Refining a nanobody against a MarR family regulator

The target is a DNA-binding transcriptional regulator of the MarR family from Mucilaginibacter, possibly one domain of it: MNVNESISSQLKRIARLYTRRLSVDLTNLKINGYYEVLLTLYDQKEFLTQKKLSMLLHIDKSRMVNIIYYLTQKGYTYVEQNKLDRREHFVFLSNKGEDIIPLIKSAVLKNNLLLRAGITENEFDSFMTVLSMVENNLLTAL

The starting binder is a nanobody of 112 residues: EVQLVESGGGLVQAGGSLRLSCVASGITDGFRNAAWYRQPPGNERDWVATIKGRRANYADSVKGRFTVSRDNAKNTLYLQMNSLEPEDTATYYCWDALYSIWGQGTLVTVSS

Computed backbone of the complex, before any changes:
């Protein structure tokens, strides 16, 4: 492997391959790769604003607004203004959005099993530990 | 004018049950997305339970003991609290997301 190949290039390539593989199973849902937003809305137990979503997912606010608009147009989300801060909008899953969550989770589990092929449990645990450490180093530097 | 009024708090022995109510007045379409919070004495307000559309979620500390529900005809949000523990002692507040408002709170005291 070229020692000068940037970590950034490899991480981006892995992310694209992951998303493309996942899209095979999710094509009919037309969620445009935004499955993490839907999962975050489902998994977070408290209410989420567009601002809070952008912070949690490290996606800039304007891009998050566009993502939520797309998902809303597909009928998966809806938005209600925060009356205490009219600049903020709460985001909720619709019934249709909730109904597809099991399909998304199933596809993610299948894709994650493919990722582990030929990797021992100890190797994967070490990989996830190092990955978390790298993420934390980047968060601390910001 | 939209108001939320909690009721049903009081003193109860450990292992007992209470049902809290939160009545919304001034509108008839509240509590689609609503929550219960609690503030233990001398502590910050903690999340307890949420209704989001068709789905309820619970803090780990109350899961299996507490049930959130709503009655659209009465415009009322409920919190059924079973198997109460002294750690559940707090002022309980309801919240409605559509109007972004809090109630005044109702005190629950659980004695050992």
């Amino acid at each position: 492997m070229n020692v000068n190949e940037s970590i950034s290039s490899q991480l981006k390539r892995i992310a694209r391959l992951y998303t493309r593989r996942l899209s095979v199973d999710l094509t009919n849902l037309k969620i445009n790769g935004y499955y993490e937003v839907l999962l975050t809305l489902y998994d977070q137990k408290e209410f989420l604003t567009q601002k809070k979503l952008s912070m949690l997912l490290h996606i800039d606010k304007s891009r998050m607004v566009n993502i939520i608009y797309y998902l809303t147009q597909k009928g998966y989300t809806y938005v209600e203004q925060n009356k205490l801060d009219r600049r903020e909008h709460f985001v909720f899953l619709s019934n249709k959005g909730e109904d597809i969550i099991p399909l998304i989770k199933s596809a993610v589990l299948k894709n994650n099993l493919l990722l582990r092929a030929g990797i021992t449990e100890n190797e994967f645990d070490s990989f996830m530990t190092v990955l978390s450490m790298v993420e934390n180093n980047l968060l601390t530097a910001l | 004018e939209v108001q939320l009024v909690e009721s049903g708090g009081g003193l109860v022995q450990a292992g007992g049950s209470l049902r809290l109510s939160c009545v919304a007045s001034g509108i008839t379409d509240g509590f689609r997305n609503a929550a219960w919070y609690r503030q233990p004495p001398g502590n910050e307000r903690d999340w307890v339970a949420t209704i989001k559309g068709r789905r309820a979620n619970y803090a780990d500390s109350v899961k299996g003991r507490f049930t959130v529900s709503r009655d659209n005809a009465k415009n009322t949000l409920y919190l059924q609290m079973n198997s109460l523990e002294p750690e559940d002692t707090a002022t309980y507040y309801c919240w409605d997301a559509l109007y972004s408002i809090w109630g005044q709170g109702t005190l629950v005291t659980v004695s050992s």

The site includes a target loop from Gln44 to Phe47, strands bearing Tyr78, Glu80, Phe90 and Phe92, a loop around Lys83, and helical residues Tyr42, Asn95, Glu98 and Asp99. The nanobody meets it with its three binding loops, CDR1 to CDR3, and part of its framework. Residues are numbered sequentially along each chain, not by an antibody scheme. All structures and binding effects here are computed, not measured, and may be mistaken. Each variant is made from the best design so far, the incumbent, and compared with it; changes always refer to binder residues.

The first variant changes asparagine 33 to lysine in CDR1, with alanine 97 to valine, leucine 98 to serine and tyrosine 99 to glycine in CDR3. It ranks worse. Lys33 trades a hydrogen bond to target Tyr78 for a salt bridge with Glu80, and Val97 reaches beyond target Phe47 to Phe90 and Phe92. However, Ser98 no longer rests against Glu80, and binder Arg54 loses part of its hold on target Asn95. These losses may outweigh the gains.

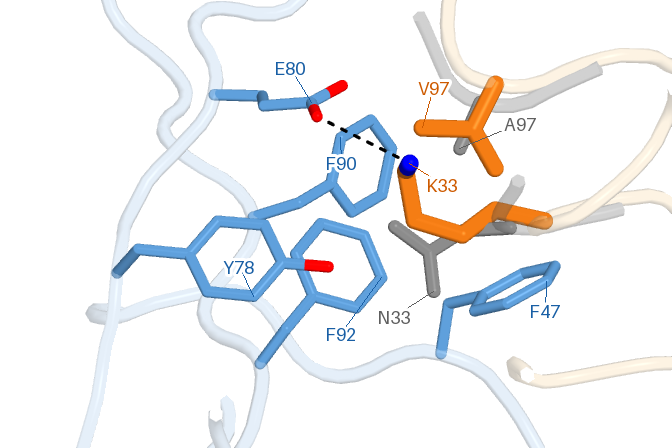
Asparagine 33 to lysine and alanine 97 to valine near target Phe47, Tyr78, Glu80 and Phe92, with old side chains gray, new ones orange and target residues blue. Throughout, dashed lines are the polar contacts of just the one model drawn; the text follows the consensus of the predictions, so the two can differ.

Changing arginine 32 to leucine, asparagine 33 to phenylalanine, lysine 52 to tryptophan and tyrosine 58 to glutamine gives what is expected to be a much weaker binder. It cannot be placed reliably on the target. In the incumbent, Arg32 and Asn33 hydrogen-bond to target Tyr78, while Lys52 in CDR2 bonds to the backbone of target Leu41 and Gln44. Hydrophobic replacements probably cannot maintain these bonds.

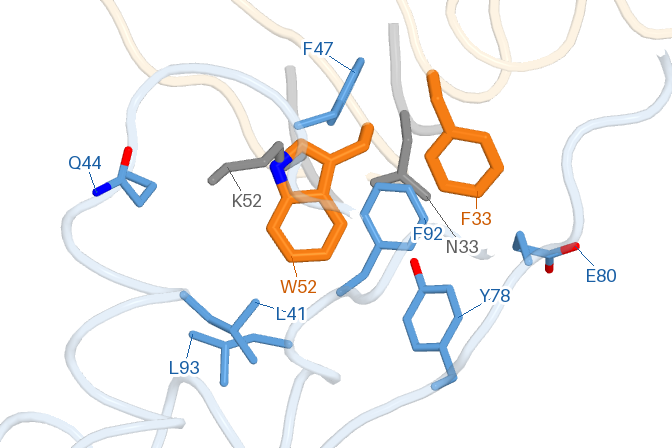
Lysine 52 to tryptophan and asparagine 33 to phenylalanine, with target Leu41, Gln44, Phe47 and Tyr78.

The next variant combines alanine 34 to isoleucine, threonine 50 to serine, arginine 54 to tyrosine and tyrosine 99 to phenylalanine. It ranks far worse, and its position on the target is uncertain. Arg54 in CDR2 hydrogen-bonds to target Asn95 and forms salt bridges with Glu98 and Asp99. Uncharged tyrosine is a plausible culprit, although the accompanying changes could contribute.

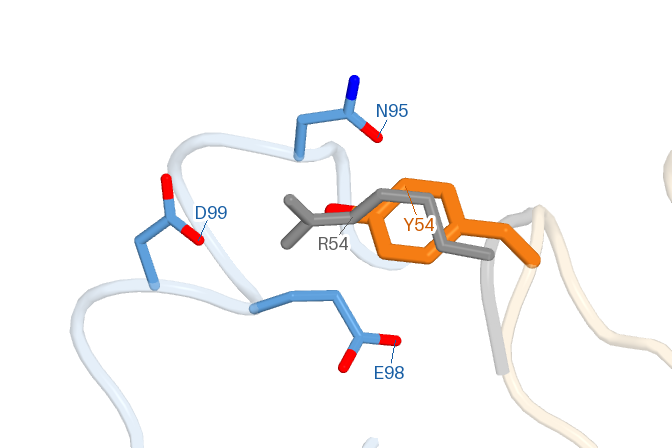
Arginine 54 to tyrosine, with target Asn95, Glu98 and Asp99.

With arginine 54 to lysine and arginine 55 to serine, the design is expected to be a far weaker binder, and no dependable complex emerges. Lysine keeps the charge but lacks arginine's broad hydrogen-bonding head, and serine is probably too short to lie against target Tyr42 as Arg55 does. Either loss could matter. Keeping a positive charge at 54 is not enough in this pair.

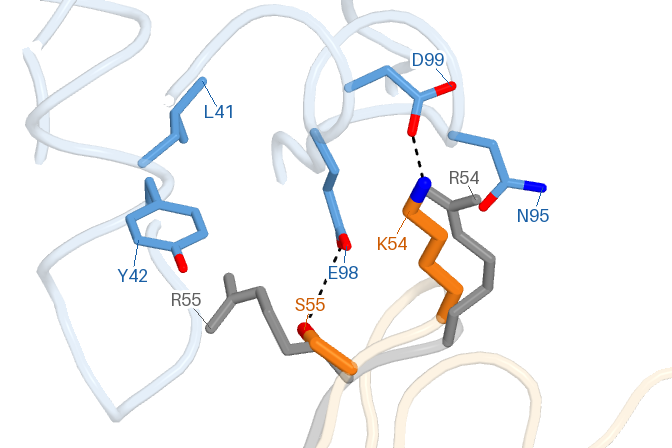
Arginine 54 to lysine and arginine 55 to serine, with target Tyr42, Asn95, Glu98 and Asp99.

Arginine 32 to tryptophan, alanine 34 to valine, isoleucine 51 to valine and alanine 97 to isoleucine together rank worse. The binding geometry is unresolved, so only the old contacts offer clues. Arg32 engages target Tyr78, Ala97 sits against Phe47, and binder residues 34 and 51 merely graze Phe47. Added bulk at 32 or 97 may disturb the fit.

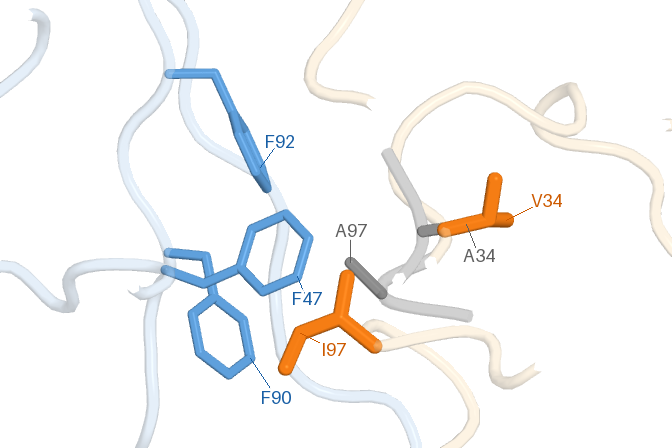
Alanine 97 to isoleucine and alanine 34 to valine, with target Phe47, Phe90 and Phe92.

Alanine 97 to phenylalanine, made alone, ranks far worse. The small alanine lies against target Phe47, whereas the variant finds no convincing placement. An aromatic ring might seem a natural partner for the target's phenylalanines, but there is probably too little room for one here.

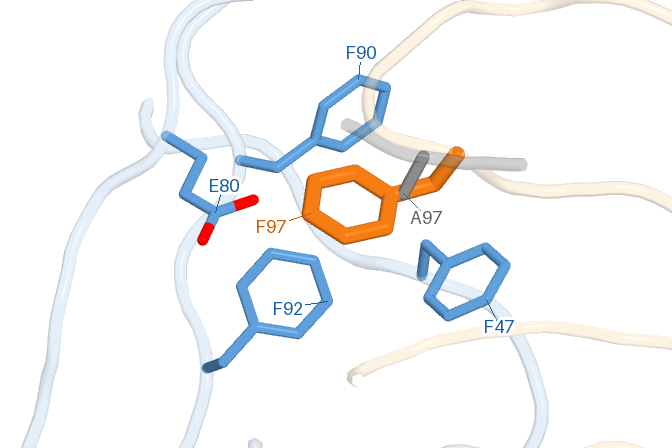
Alanine 97 to phenylalanine, with target Phe47, Glu80, Phe90 and Phe92.

Changing leucine 98 to arginine yields a design expected to be a stronger binder, and it becomes the incumbent. Arg98 keeps the contact with target Glu80, while its backbone hydrogen bond shifts from Lys83 to Glu80. Binder Lys52 gains contact with target Phe92 and loses its bond to Leu41. A positive side chain may suit the acidic neighbor, but no salt bridge appears in the model.

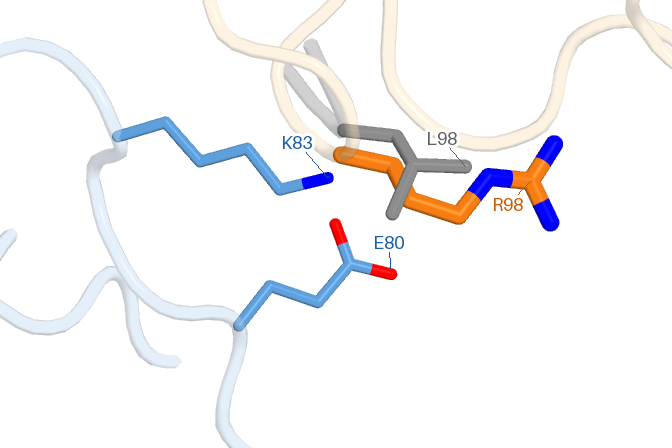
Leucine 98 to arginine, with target Glu80 and Lys83.

The pairing of asparagine 33 to histidine with arginine 54 to aspartate ranks far worse, leaving the complex poorly defined. Aspartate puts a negative charge where arginine paired with target Glu98 and Asp99, so repulsion is likely. Histidine may also fit badly where Asn33 meets target Tyr78, Phe47 and Phe92.

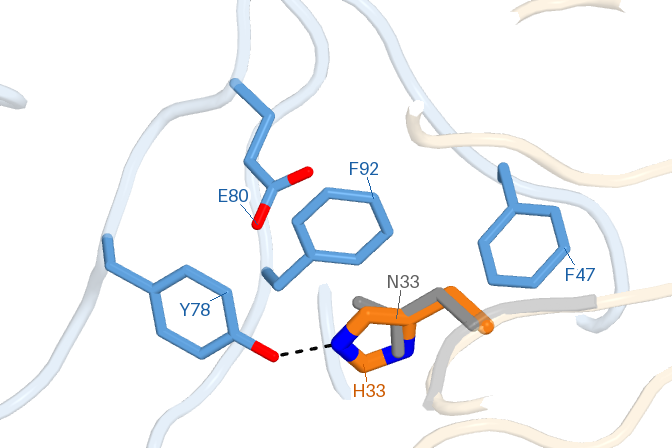
Asparagine 33 to histidine, with target Phe47, Tyr78, Glu80 and Phe92.

A variant with alanine 97 to threonine and tyrosine 99 to asparagine ranks better, and both changes carry forward. Thr97 touches target Phe47, Phe90 and Phe92, as valine did, and also hydrogen-bonds to Glu80. Binder Asn33 gains a bond to Glu80 while losing contact with Phe47. Residue 99 only brushes target Lys83 before and after. The contacts thus point to threonine, compact and partly polar, though its effect is not isolated.

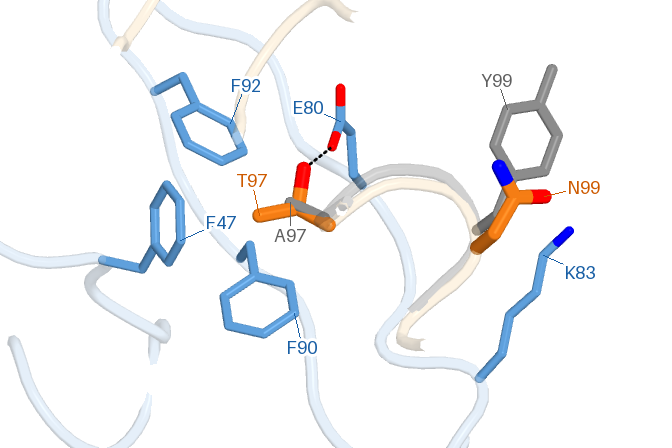
Alanine 97 to threonine and tyrosine 99 to asparagine, with target Phe47, Glu80, Lys83, Phe90 and Phe92.

Asparagine 57 to glutamine, in CDR2, is expected to make a weaker binder. Both side chains lie against target Lys45, but binder Trp47, in the framework, loses contact with target Glu46. The extra methylene may nudge this edge of the interface out of place.

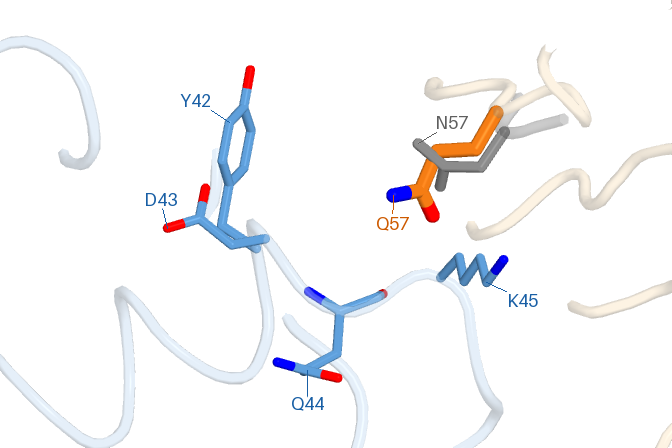
Asparagine 57 to glutamine, with target Tyr42, Asp43, Gln44 and Lys45.

Next come threonine 50 to isoleucine, glycine 53 to asparagine, tyrosine 58 to glycine and arginine 98 to tyrosine. The variant ranks better and takes over as incumbent with all four. Ile50 gives up a hydrogen bond to the backbone of target Lys45 but lies against Glu46 as well as Phe47. Where glycine made no lasting contact, Asn53 hydrogen-bonds to target Tyr78, Asn95 and Glu98. Tyr98 rests on target Glu80 and bonds through its backbone to Glu80 and Lys83, suggesting that this position does not require a charge. Residue 58 stays peripheral. The new polar network is an attractive explanation, but the credit cannot be divided.

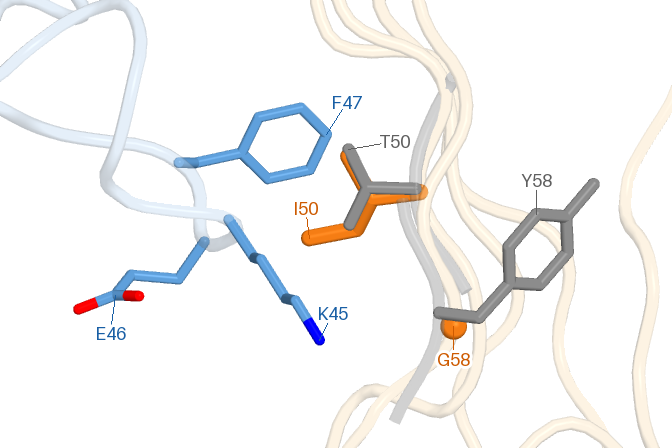
Threonine 50 to isoleucine and tyrosine 58 to glycine, with target Lys45, Glu46 and Phe47.

Arginine 55 to phenylalanine with threonine 97 to tyrosine produces what is expected to be a much weaker binder. Phe55 still touches target Tyr42 and Glu98, but loses the hydrogen bond to the Tyr42 backbone and the salt bridge with Glu98 that Arg55 makes in this incumbent. Tyr97 contacts target Phe47, Phe90 and Phe92, yet binder Asn33 loses its bond to Glu80, and binder Ala35 and Ile50 lose contacts with Phe47 and Glu46, respectively. A ring at 97 may again be crowding the interface.

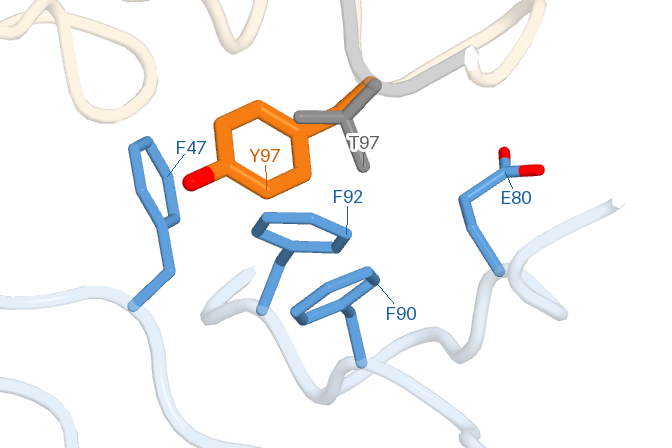
Threonine 97 to tyrosine, with target Phe47, Glu80, Phe90 and Phe92.

On its own, arginine 32 to asparagine ranks worse. Arg32 both lies against target Tyr78 and hydrogen-bonds to it, whereas Asn32 keeps no steady contact. Binder Tyr98 also slips off target Glu80. Asparagine is polar but seems to lack the necessary reach.

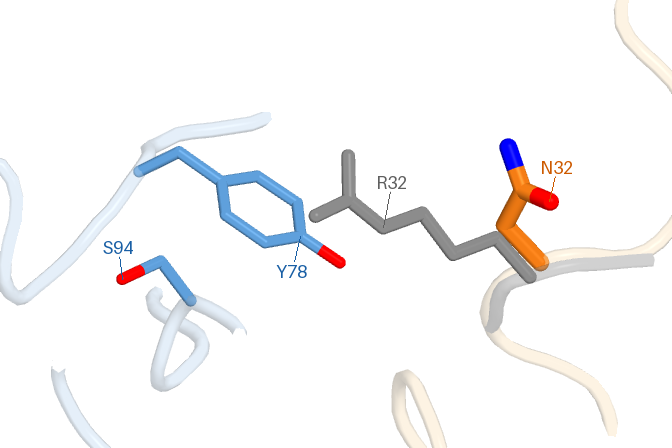
Arginine 32 to asparagine, with target Tyr78 and Ser94.

The variant carrying asparagine 33 to tyrosine, isoleucine 51 to leucine, arginine 54 to serine and tryptophan 95 to arginine ranks far worse. No reliable arrangement is found. It removes Asn33 from target Tyr78 and Glu80, strips Arg54 from the acidic helix, and puts a charge where binder Trp95 meets the hydrophobic target residues Phe47 and Leu84. Any of these could be costly.

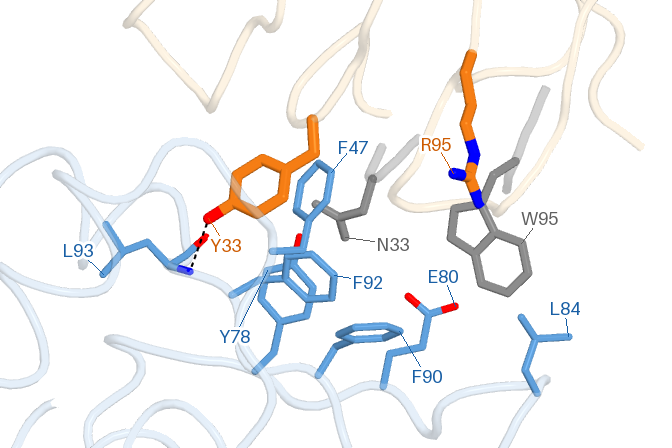
Asparagine 33 to tyrosine and tryptophan 95 to arginine, with target Phe47, Tyr78, Glu80 and Leu84.

Glycine 58 to asparagine ranks about the same, and the incumbent stays. Either residue only skims target Lys45, consistent with a position that contributes little directly.

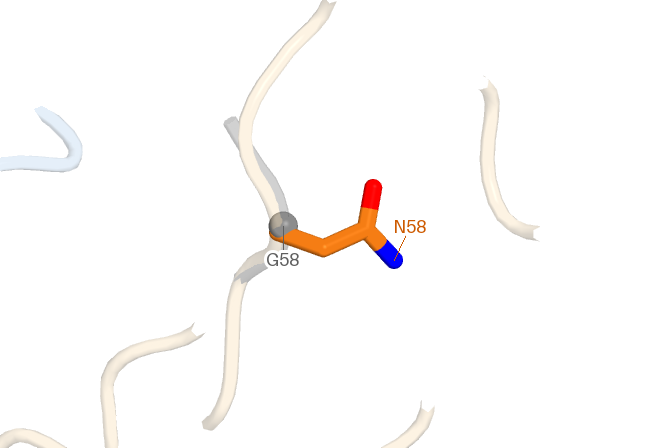
Glycine 58 to asparagine, with no target residue near enough to be drawn.

When arginine 32 to aspartate joins glycine 58 to glutamate, the design is expected to be a far weaker binder. Asp32 loses hold of target Tyr78, and Glu58 remains marginal to Lys45. Binder Asn33 and Asn53 lose their bonds to target Glu80 and Tyr78, and Lys52 leaves Phe92. Binder Trp47 gains a bond to target Glu46, but binder Lys63 comes near the like-charged target Lys45. The pattern suggests that the whole interface shifts, perhaps because added negative charge suits this largely acidic site poorly.

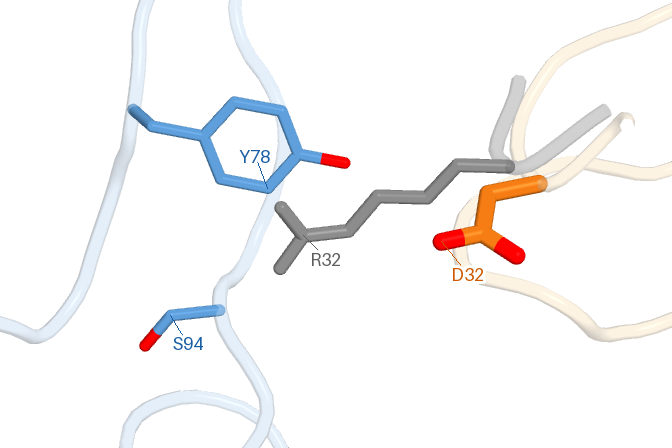
Arginine 32 to aspartate, with target Tyr78 and Ser94.

Asparagine 33 to valine, alanine 34 to phenylalanine, lysine 52 to isoleucine and serine 100 to tyrosine together rank far worse, with no trustworthy placement. Valine and isoleucine cannot reproduce the side-chain hydrogen bonds from Asn33 to target Tyr78 and Glu80, or from Lys52 to the backbone of Gln44 and Glu46. The new rings may add crowding, including where Ser100 meets target Lys83.

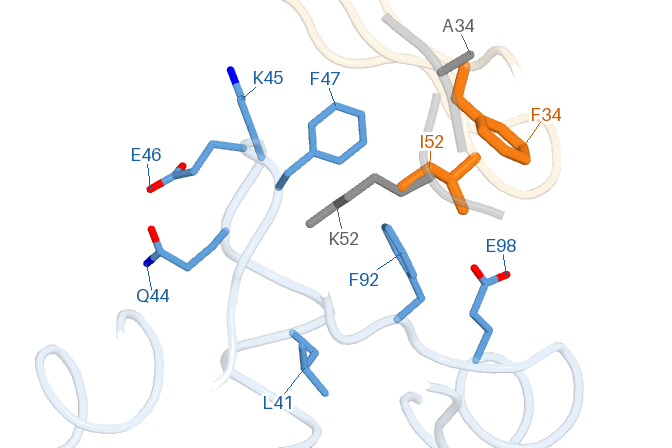
Lysine 52 to isoleucine and alanine 34 to phenylalanine, laid onto the earlier design's pose, with target Gln44, Glu46, Phe47 and Phe92.

The best design is therefore the last incumbent, which differs from the start by Ile50, Asn53, Gly58, Thr97, Tyr98 and Asn99. It ranks far better than the start, and its interface is predicted with confidence.

Its sequence is: EVQLVESGGGLVQAGGSLRLSCVASGITDGFRNAAWYRQPPGNERDWVAIIKNRRANGADSVKGRFTVSRDNAKNTLYLQMNSLEPEDTATYYCWDTYNSIWGQGTLVTVSS

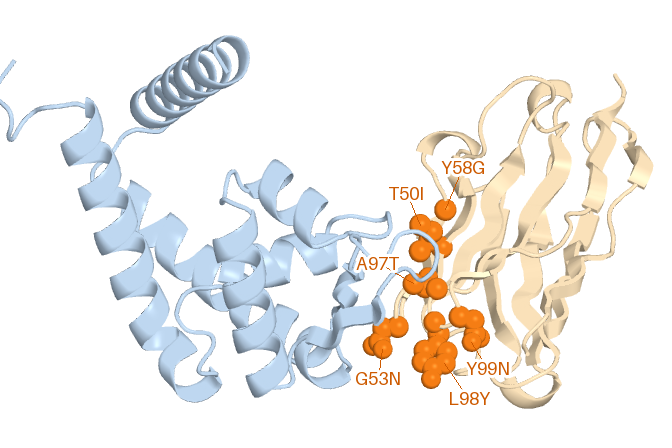
The whole final complex, with the target pale blue, the binder pale orange and side chains that differ from the start as orange spheres.

The predictions favor a binder that surrounds a snug hydrophobic center with polar contacts. At the center, binder Ala35, Ile50, Lys52 and Trp95 cover target Phe47, while compact Thr97 fits against Phe90 and Phe92. Toward the acidic helix, the favored arrangement keeps arginines at 54 and 55 for target Glu98, Asp99 and Tyr42, with Asn53 linking Tyr78, Asn95 and Glu98. Target Tyr78 also takes the long Arg32 and the small, polar Asn33, while Lys52 supplies hydrogen bonds to the target loop's backbone. Along that loop, binder Trp47, Asn57 and Asp60 meet target Lys45. At the other edge, Tyr98 and Ser100 hold target Glu80 and Lys83, and binder positions 58 and 99 contribute little contact.

The predictions argue against an aromatic ring at 97, a short side chain at 32 and lengthening Asn57 to glutamine. Less directly, since these changes came only in combinations, they also discourage hydrophobic replacements at 33 and 52, loss of the arginines at 54 and 55, and negative charge facing the acidic helix.